The target is a Myb-like domain-containing protein from Alphaproteobacteria.

Its sequence: MRSRYGKWSEEELKQLAAIVAAGYTPFRAAAKFKRSIESCRSQARKMGVPFENLQTKRRNILAKCAAAEKALAR

The starting nanobody, numbered sequentially along its chain: QVQLVESGGGLVQAGGSLRLSCAASGRGFSIAEMGWFRQAPGKEREFVAAITVIFDDTYYADSVKGRFTISRDNAKNTVYLQMNSLKPEDTAVYYCAAEVVTLRGGRAYYYEYWGQGTQVTVSS

Predicted complex (target, then binder):
Amino acid sequence: MRSRYGKWSEEELKQLAAIVAAGYTPFRAAAKFKRSIESCRSQARKMGVPFENLQTKRRNILAKCAAAEKALAR
Amino acid sequence: QVQLVESGGGLVQAGGSLRLSCAASGRGFSIAEMGWFRQAPGKEREFVAAITVIFDDTYYADSVKGRFTISRDNAKNTVYLQMNSLKPEDTAVYYCAAEVVTLRGGRAYYYEYWGQGTQVTVSS
């Protein structure tokens, strides 16, 4: 059972990393998990996948698509 | 560790429709994003559509907007590509791809997996 102030479950950690990978903000993560923004940000950092500026980062599928279509990405 | 299997390809007349499916199987992973790419003979692989798993946001290449729809089944690790108003230039091998997350030693790692592809042929 998930705790608002307790440990993150393994499932929550996988989902948090997936949210970071997809380029969402810590605000969206906080809303989903019903945890503070700082808790989500700190946990992502502990897992080695800190949140990044959403405008500058998309994960590998879209990044590879953009690289493969360089002439179209401007 | 993760296996992606595409299905639903085939031969169809211009103006017709096809629905592709991609099922992800395996253990110890969470999917961040799934999508479709295609490659016509003699051309580079190009992006078609993608969907994020947690929030279901969708993205499309300009060439397919309004004609193709990506969706997924919340109960399954399966993504679908509904292709309507097909044109001969949509002829290609369509590949499913997924970005997945695993945990090891308290850290998260990302991996990219690809299916073997399914042929779509649109005749005029």
């Amino acid at each position: 059972m998930r705790s608002r102030y307790g440990k993150w479950s393994e499932e929550e950690l996988k989902q948090l990393a997936a949210i970071v990978a997809a380029g969402y903000t810590p605000f969206r993560a906080a809303a989903k998990f019903k945890r503070s923004i700082e808790s989500c940000r700190s946990q992502a950092r502990k897992m080695g996948v800190p949140f990044e500026n959403l405008q500058t980062k998309r994960r590998n599928i879209l990044a590879k698509c953009a690289a493969a279509e360089k002439a179209l990405a401007r | 560790q993760v296996q992606l299997v595409e299905s639903g390809g085939g031969l169809v007349q211009a103006g017709g429709s096809l629905r592709l499916s991609c099922a992800a199987s395996g253990r110890g992973f969470s999917i961040a994003e799934m999508g479709w790419f295609r490659q016509a003979p003699g051309k580079e692989r190009e992006f078609v559509a993608a969907i994020t798993v947690i929030f279901d946001d969708t993205y499309y290449a300009d060439s397919v907007k309004g004609r193709f729809t990506i969706s997924r089944d919340n109960a399954k690790n399966t993504v679908y590509l509904q292709m309507n108003s097909l044109k001969p230039e949509d002829t290609a091998v369509y590949y499913c791809a997924a970005e997945v997350v695993t945990l090891r030693g308290g850290r998260a790692y990302y991996y990219e997996y690809w299916g073997q592809g399914t042929q779509v042929t649109v005749s005029s």

Every verdict on binding here comes from a prediction, with structures and outcomes alike computed rather than measured.

Our first candidate changes the nanobody's isoleucine 54 to valine and tyrosine 110 to leucine. Ile54, in CDR2, rests against the target's Gln15, Ala18, Ile19 and Lys32. Tyr110, in CDR3, hydrogen-bonds to the backbone of target Ala17 and touches Ala21, Val49 and Arg59. The candidate ranks lower than the parent, meaning the best design so far, so we keep the parent. No reliable pose emerges; perhaps the smaller side chains leave gaps.

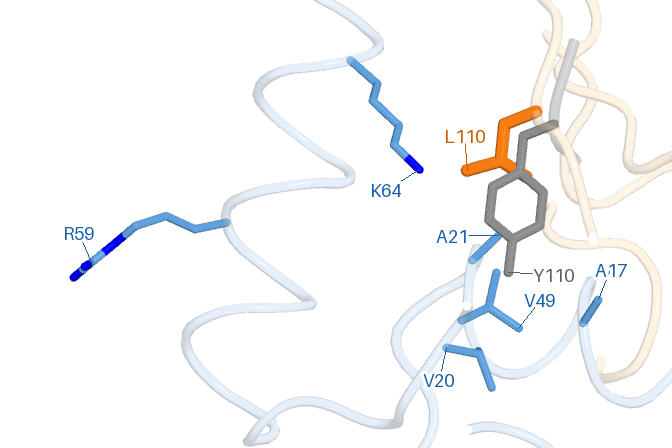
Tyrosine 110 to leucine, old side chain gray and new orange, with target residues including Ala17, Ala21 and Val49 in blue. These views use one predicted model apiece and draw its polar contacts as dashes; the text goes by what most predictions agree on, which may be fewer bonds.

Now take valine 101 to arginine and tyrosine 110 to phenylalanine, both in CDR3. Val101 lies on the target's helical Ala17 and Ala18, beside the tyrosine's hydrogen bond. This pair ranks far lower, with no dependable pose. Arginine may be too bulky and charged for the alanines, and phenylalanine lacks the bonding hydroxyl.

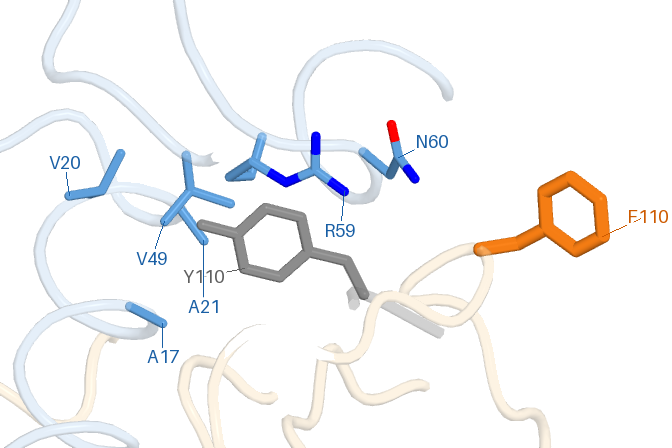
Tyrosine 110 to phenylalanine, overlaid on the parent's pose, near target Ala17, Ala21 and Val49.

In CDR2, we have phenylalanine 55 to leucine and tyrosine 59 to phenylalanine. Phe55 sits among target Ile19, Tyr24, Arg28 and Lys32, while Tyr59 touches target Leu62. The result ranks much lower, and its placement is uncertain. Leucine may poorly replace a flat ring against tyrosine and the long stems of arginine and lysine.

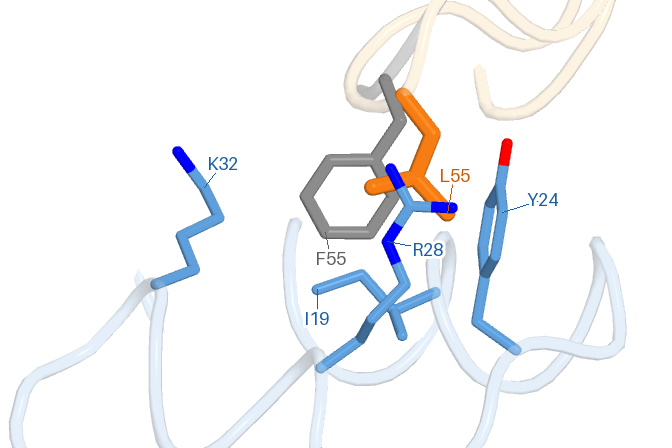
Phenylalanine 55 to leucine, overlaid on the parent's pose, among target Ile19, Tyr24, Arg28 and Lys32.

Next come serine 30 to phenylalanine in CDR1 and glutamate 112 to aspartate in CDR3. The serine touches target Lys14, and the glutamate forms a salt bridge with target Lys64. This candidate ranks higher and becomes the parent. The pose shifts, with Phe30 covering target Lys14, Gln15 and Ala18 and Asp112 keeping the bridge. Burying more of the helix plausibly helps, though either substitution could contribute.

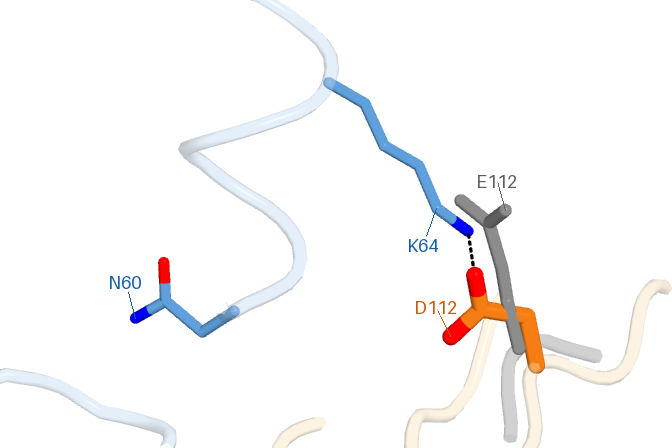
Glutamate 112 to aspartate, beside target Asn60 and Lys64.

On that parent, consider phenylalanine 55 to serine and tyrosine 110 to phenylalanine. The first ring occupies the patch around target Tyr24, and the second bonds to target Ala17. Together they rank far lower. There is no trustworthy pose, but stripping away both a nonpolar ring and a hydrogen-bond donor could explain the fall.

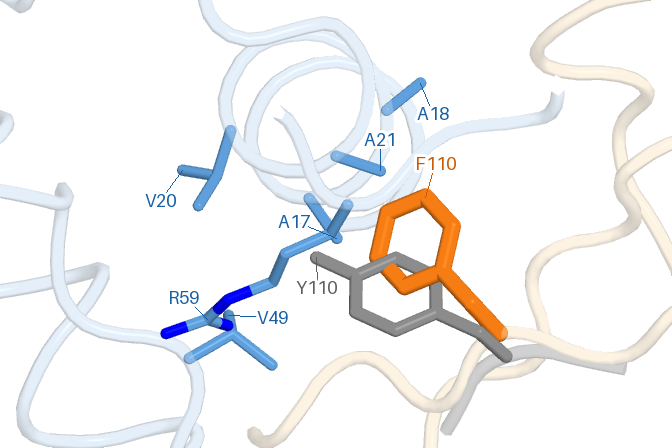
Tyrosine 110 to phenylalanine, superimposed on the parent's pose, with target Ala17, Ala21 and Val49.

What about tyrosine 59 to valine with arginine 107 to methionine? Tyr59 leans on target Leu62, and Arg107, in CDR3, on target Met47. The ranking is much lower, and the nanobody cannot be placed reliably. Valine may be too short, but these modest contacts do not explain so large a drop.

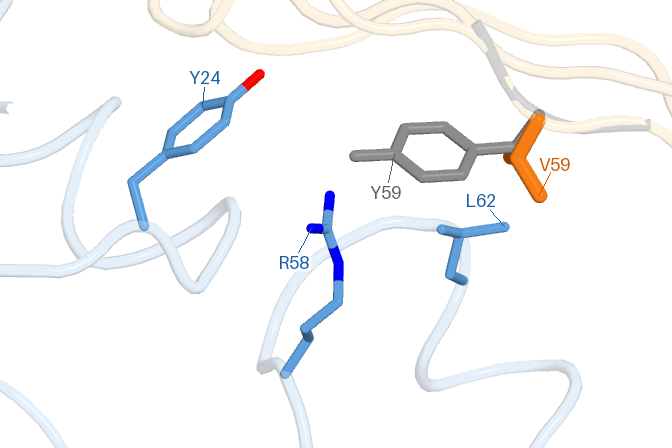
Tyrosine 59 to valine, overlaid on the parent's pose, with target Tyr24, Arg58 and Leu62.

Two CDR2 neighbors change together: isoleucine 54 to lysine and phenylalanine 55 to isoleucine. Both original residues touch target Ile19 and Lys32. This one ranks far lower, without a convincing pose. Lysine would bring positive charge near the target's Arg28 and Lys32, so repulsion may compound the loss of the ring.

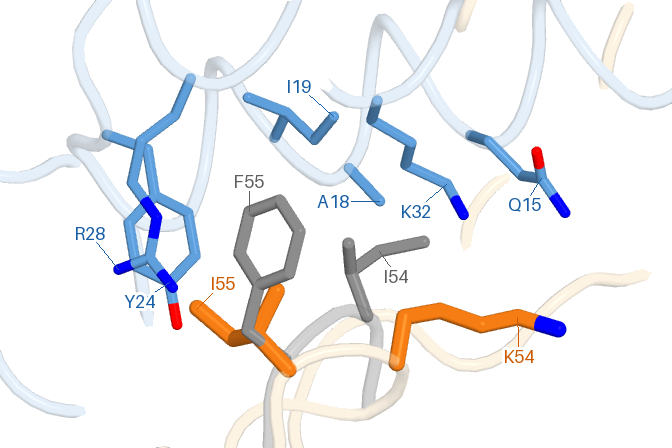
Isoleucine 54 to lysine and phenylalanine 55 to isoleucine, on the parent's pose, near target Ile19, Tyr24 and Lys32.

Back in CDR3, we have tyrosine 110 to aspartate and aspartate 112 to glutamate. The tyrosine covers target Ala17, Ala21 and Val49, and Asp112 pairs with target Lys64. The candidate ranks much lower and has no clear pose. Glutamate made that salt bridge in the starting design, so the likelier problem is a short, charged residue facing a nonpolar patch.

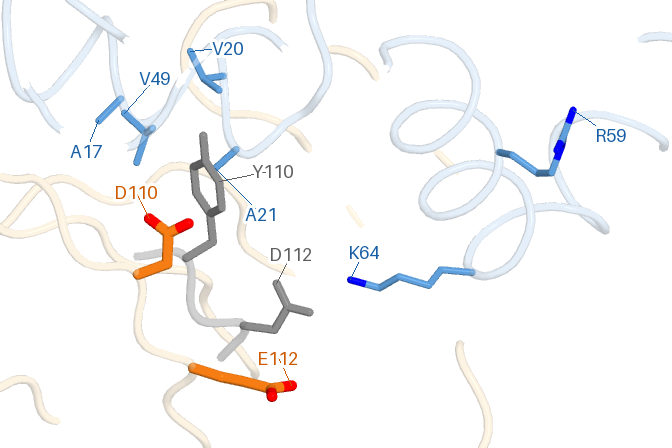
Tyrosine 110 to aspartate and aspartate 112 to glutamate, with target Ala17, Ala21, Val49 and Lys64.

Consider tyrosine 59 to tryptophan with alanine 98 to isoleucine. Tyr59 contacts target Leu62, while Ala98, in CDR3, only grazes target Ile61. This ranks lower. The tryptophan merely brushes target Tyr24, and the isoleucine finds no lasting partner. The nanobody's Glu33 and Leu103 also lose target Ile61 and Glu10, respectively, suggesting that the added bulk disturbs the fit.

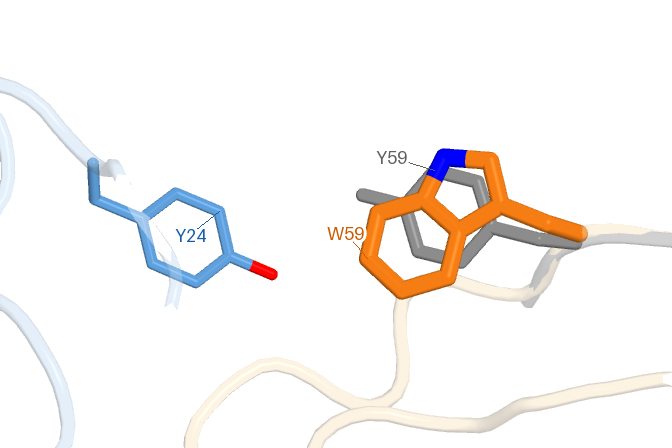
Tyrosine 59 to tryptophan near target Tyr24, with the parent laid onto the new pose.

Now we change valine 101 to glutamate and leucine 103 to arginine. These CDR3 residues lie along a target helix, the valine on Ala17 and Ala18, the leucine on Glu10, Leu13 and Lys14. The pair ranks far lower. No pose is dependable, but burying charges against alanine and leucine is probably costly.

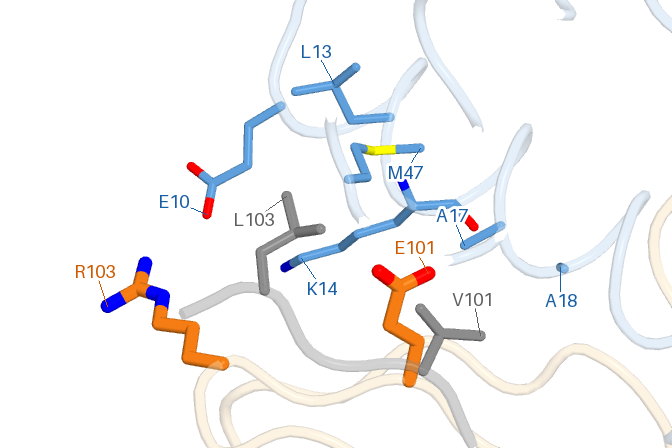
Valine 101 to glutamate and leucine 103 to arginine, on the parent's pose, along target Leu13, Lys14, Ala17 and Ala18.

Turn to CDR1, with glycine 28 to tyrosine and glutamate 33 to glutamine. The glycine skims target Lys14; the glutamate hydrogen-bonds to target Asn60 and touches Ile61. The candidate ranks higher, and both substitutions carry forward. Tyr28 has no consistent contact, Gln33 retains only target Ile61, and the nanobody's Phe37 and Asp112 lose their packing against target Ile61 and Lys64. The contacts do not explain this gain.

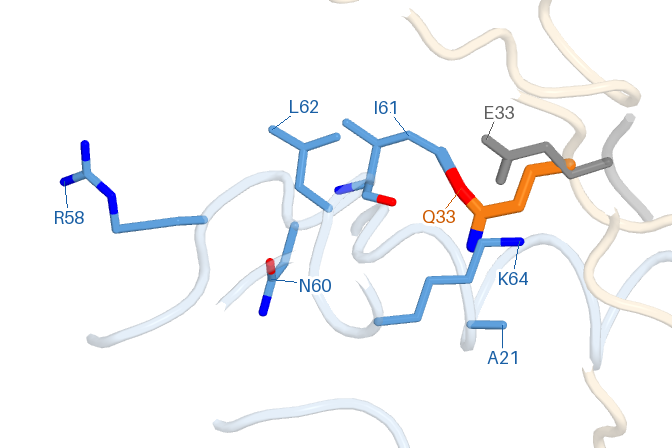
Glutamate 33 to glutamine, near target Asn60, Ile61 and Leu62.

Next are isoleucine 54 to leucine and tyrosine 110 to histidine. Ile54 touches target Gln15, Ile19 and Lys32, while Tyr110 spans target Ala17, Ala21 and Val49. This ranks much lower. In a shifted pose, leucine preserves the isoleucine's contacts, but histidine keeps only Ala21 and loses the backbone hydrogen bond. That points toward position 110 as the cause.

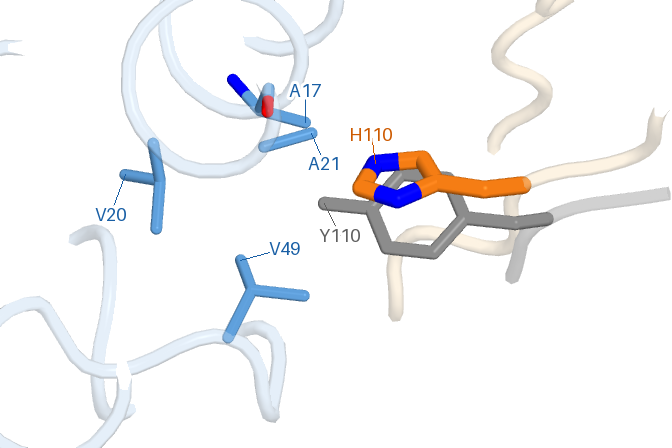
Tyrosine 110 to histidine, with target Ala17, Val20, Ala21 and Val49.

Take phenylalanine 55 to leucine with tyrosine 59 to aspartate. Phe55 still sits by target Tyr24, and the nanobody's Tyr59 now hydrogen-bonds to the target's Arg59 and touches Ile61. The result ranks far lower, with its placement unresolved. Any attraction between aspartate and arginine apparently cannot make up for removing both rings.

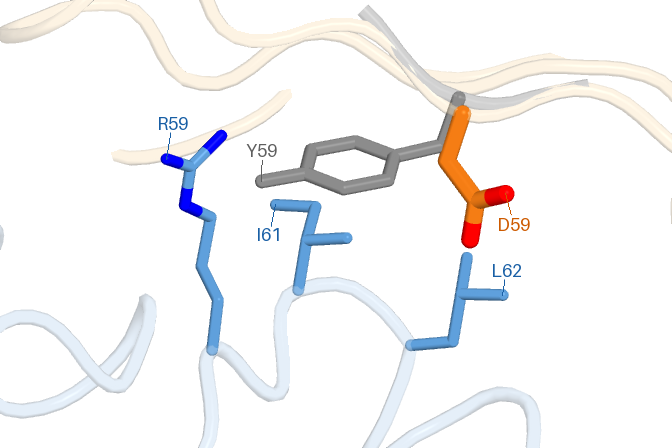
Tyrosine 59 to aspartate, overlaid on the parent's pose, near target Arg59, Ile61 and Leu62.

What about glutamine 33 to methionine with glutamate 99 to leucine? Gln33 rests on target Ile61, and Glu99, in CDR3, scarcely reaches target Ala21 and Lys64. This candidate ranks higher and takes over as parent. The pose moves, bringing Met33 against target Ala22, Leu62 and Ala63, and Leu99 against target Ala21 and Asn60. Tyr110 gains a hydrogen bond to the backbone of target Ala21, and framework Phe47 reaches target Glu69. Nonpolar side chains probably suit this alanine-rich surface, though we cannot divide the credit.

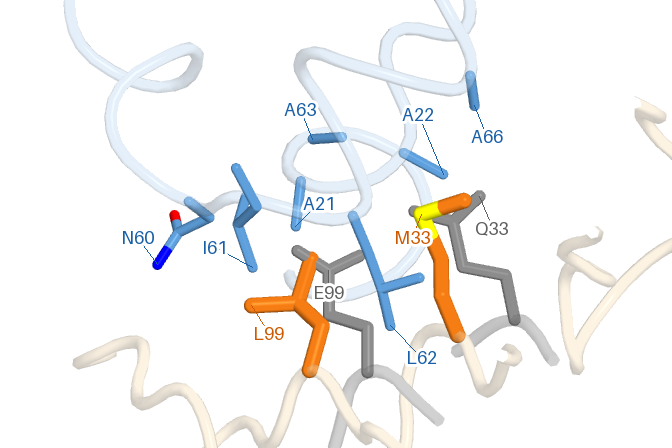
Glutamine 33 to methionine and glutamate 99 to leucine, among target Ala21, Ala22, Asn60, Leu62 and Ala63.

Now come alanine 32 to lysine, in CDR1, and tyrosine 110 to aspartate. Ala32 meets target Ala18, and Tyr110 bonds to the backbone of target Ala17 and Ala21. The ranking is far lower, with no credible pose. Lysine may crowd a tight spot, while aspartate can replace neither the ring nor its hydroxyl.

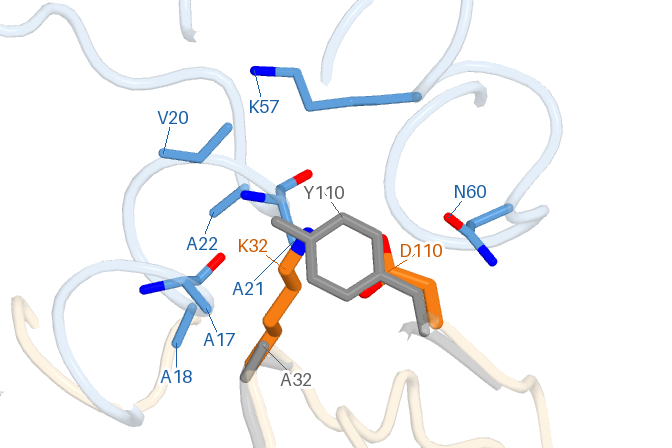
Alanine 32 to lysine and tyrosine 110 to aspartate, on the parent's pose, near target Ala17, Ala18 and Ala21.

Consider methionine 33 to tyrosine and valine 101 to tyrosine. Met33 contacts target Ala22, Leu62 and Ala63; Val101 contacts target Ala17 and Ala18. The candidate ranks about level, so the parent stays. In an altered pose, Tyr33 meets target Ala21, Ala22 and Ile61, and Tyr101 adds a hydrogen bond to the backbone of target Lys14. Elsewhere on the nanobody, Ile54 gains packing while Phe30 and Phe47 lose some, so the effects may cancel.

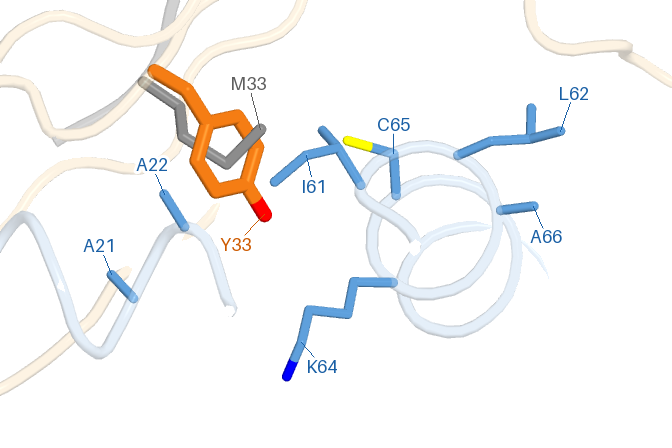
Methionine 33 to tyrosine, near target Ala21, Ala22, Ile61 and Leu62.

Next we change threonine 52 to serine and arginine 107 to tryptophan. Thr52, in CDR2, hydrogen-bonds to target Tyr24, and Arg107 touches target Met47. The ranking is essentially unchanged, and neither substitution is kept. Serine preserves the bond, and tryptophan touches target Met47 and Gly48. The hydroxyl seems sufficient at 52, and the charge dispensable at 107.

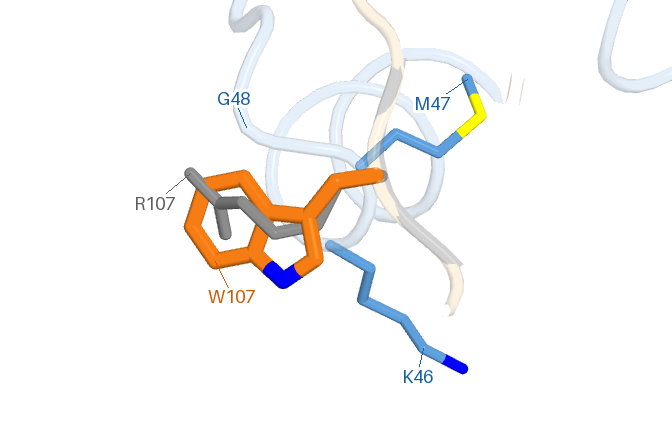
Arginine 107 to tryptophan, beside target Lys46, Met47 and Gly48.

In CDR1, take phenylalanine 30 to leucine and methionine 33 to glutamate. The ring covers target Lys14, Gln15 and Ala18, and the methionine target Ala22, Leu62 and Ala63. This ranks much lower. The pose shifts, leucine keeps only Lys14, and glutamate just grazes target Asn60. Leu99 loses its packing with target Ala21, and Tyr110 its hydrogen bond there. Reduced nonpolar coverage is a likely cause.

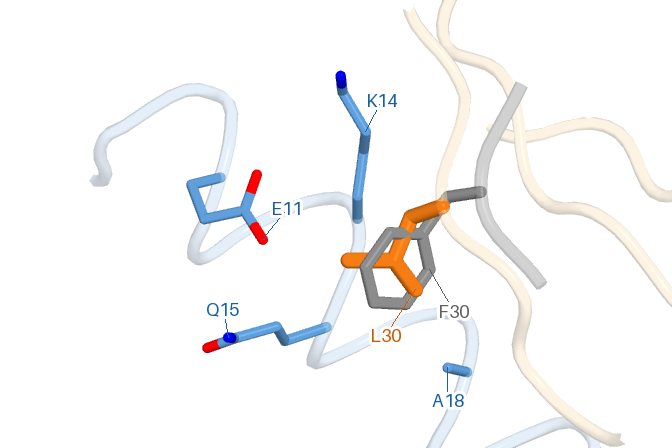
Phenylalanine 30 to leucine, with target Glu11, Lys14, Gln15 and Ala18.

The best design overall therefore carries glycine 28 to tyrosine, serine 30 to phenylalanine, glutamate 33 to methionine, glutamate 99 to leucine and glutamate 112 to aspartate. It ranks far higher than the start, with moderate confidence in its predicted interface.

Its sequence: QVQLVESGGGLVQAGGSLRLSCAASGRYFFIAMMGWFRQAPGKEREFVAAITVIFDDTYYADSVKGRFTISRDNAKNTVYLQMNSLKPEDTAVYYCAALVVTLRGGRAYYYDYWGQGTQVTVSS

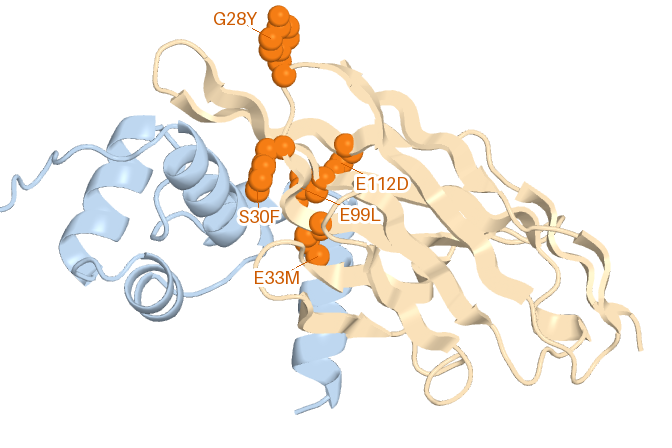
The whole final complex, target pale blue and nanobody pale orange, with side chains that differ from the start as orange spheres.

So what does this target want? The predictions favor nonpolar coverage of its helical surfaces, supplied by the nanobody's Phe30, Met33, Leu99, Val101 and Leu103, with a small alanine at 32. They favor tyrosine at 110, whose ring and hydroxyl suit target Ala17 and Ala21. Around target Tyr24 and Arg28, they favor a CDR2 with nonpolar Ile54, aromatic Phe55, a hydroxyl at 52, and Asp57 making a hydrogen bond and a salt bridge. Tyr59 also looks worth keeping, although its partners vary, while position 107 appears more tolerant.

The predictions disfavor replacing Phe55 or Tyr110, and putting charge at nanobody positions 32, 33, 54, 101 or 103. Because every substitution comes paired with another, these preferences remain inferences, but together they favor keeping the aromatic anchors and meeting the target's nonpolar patches with uncharged side chains.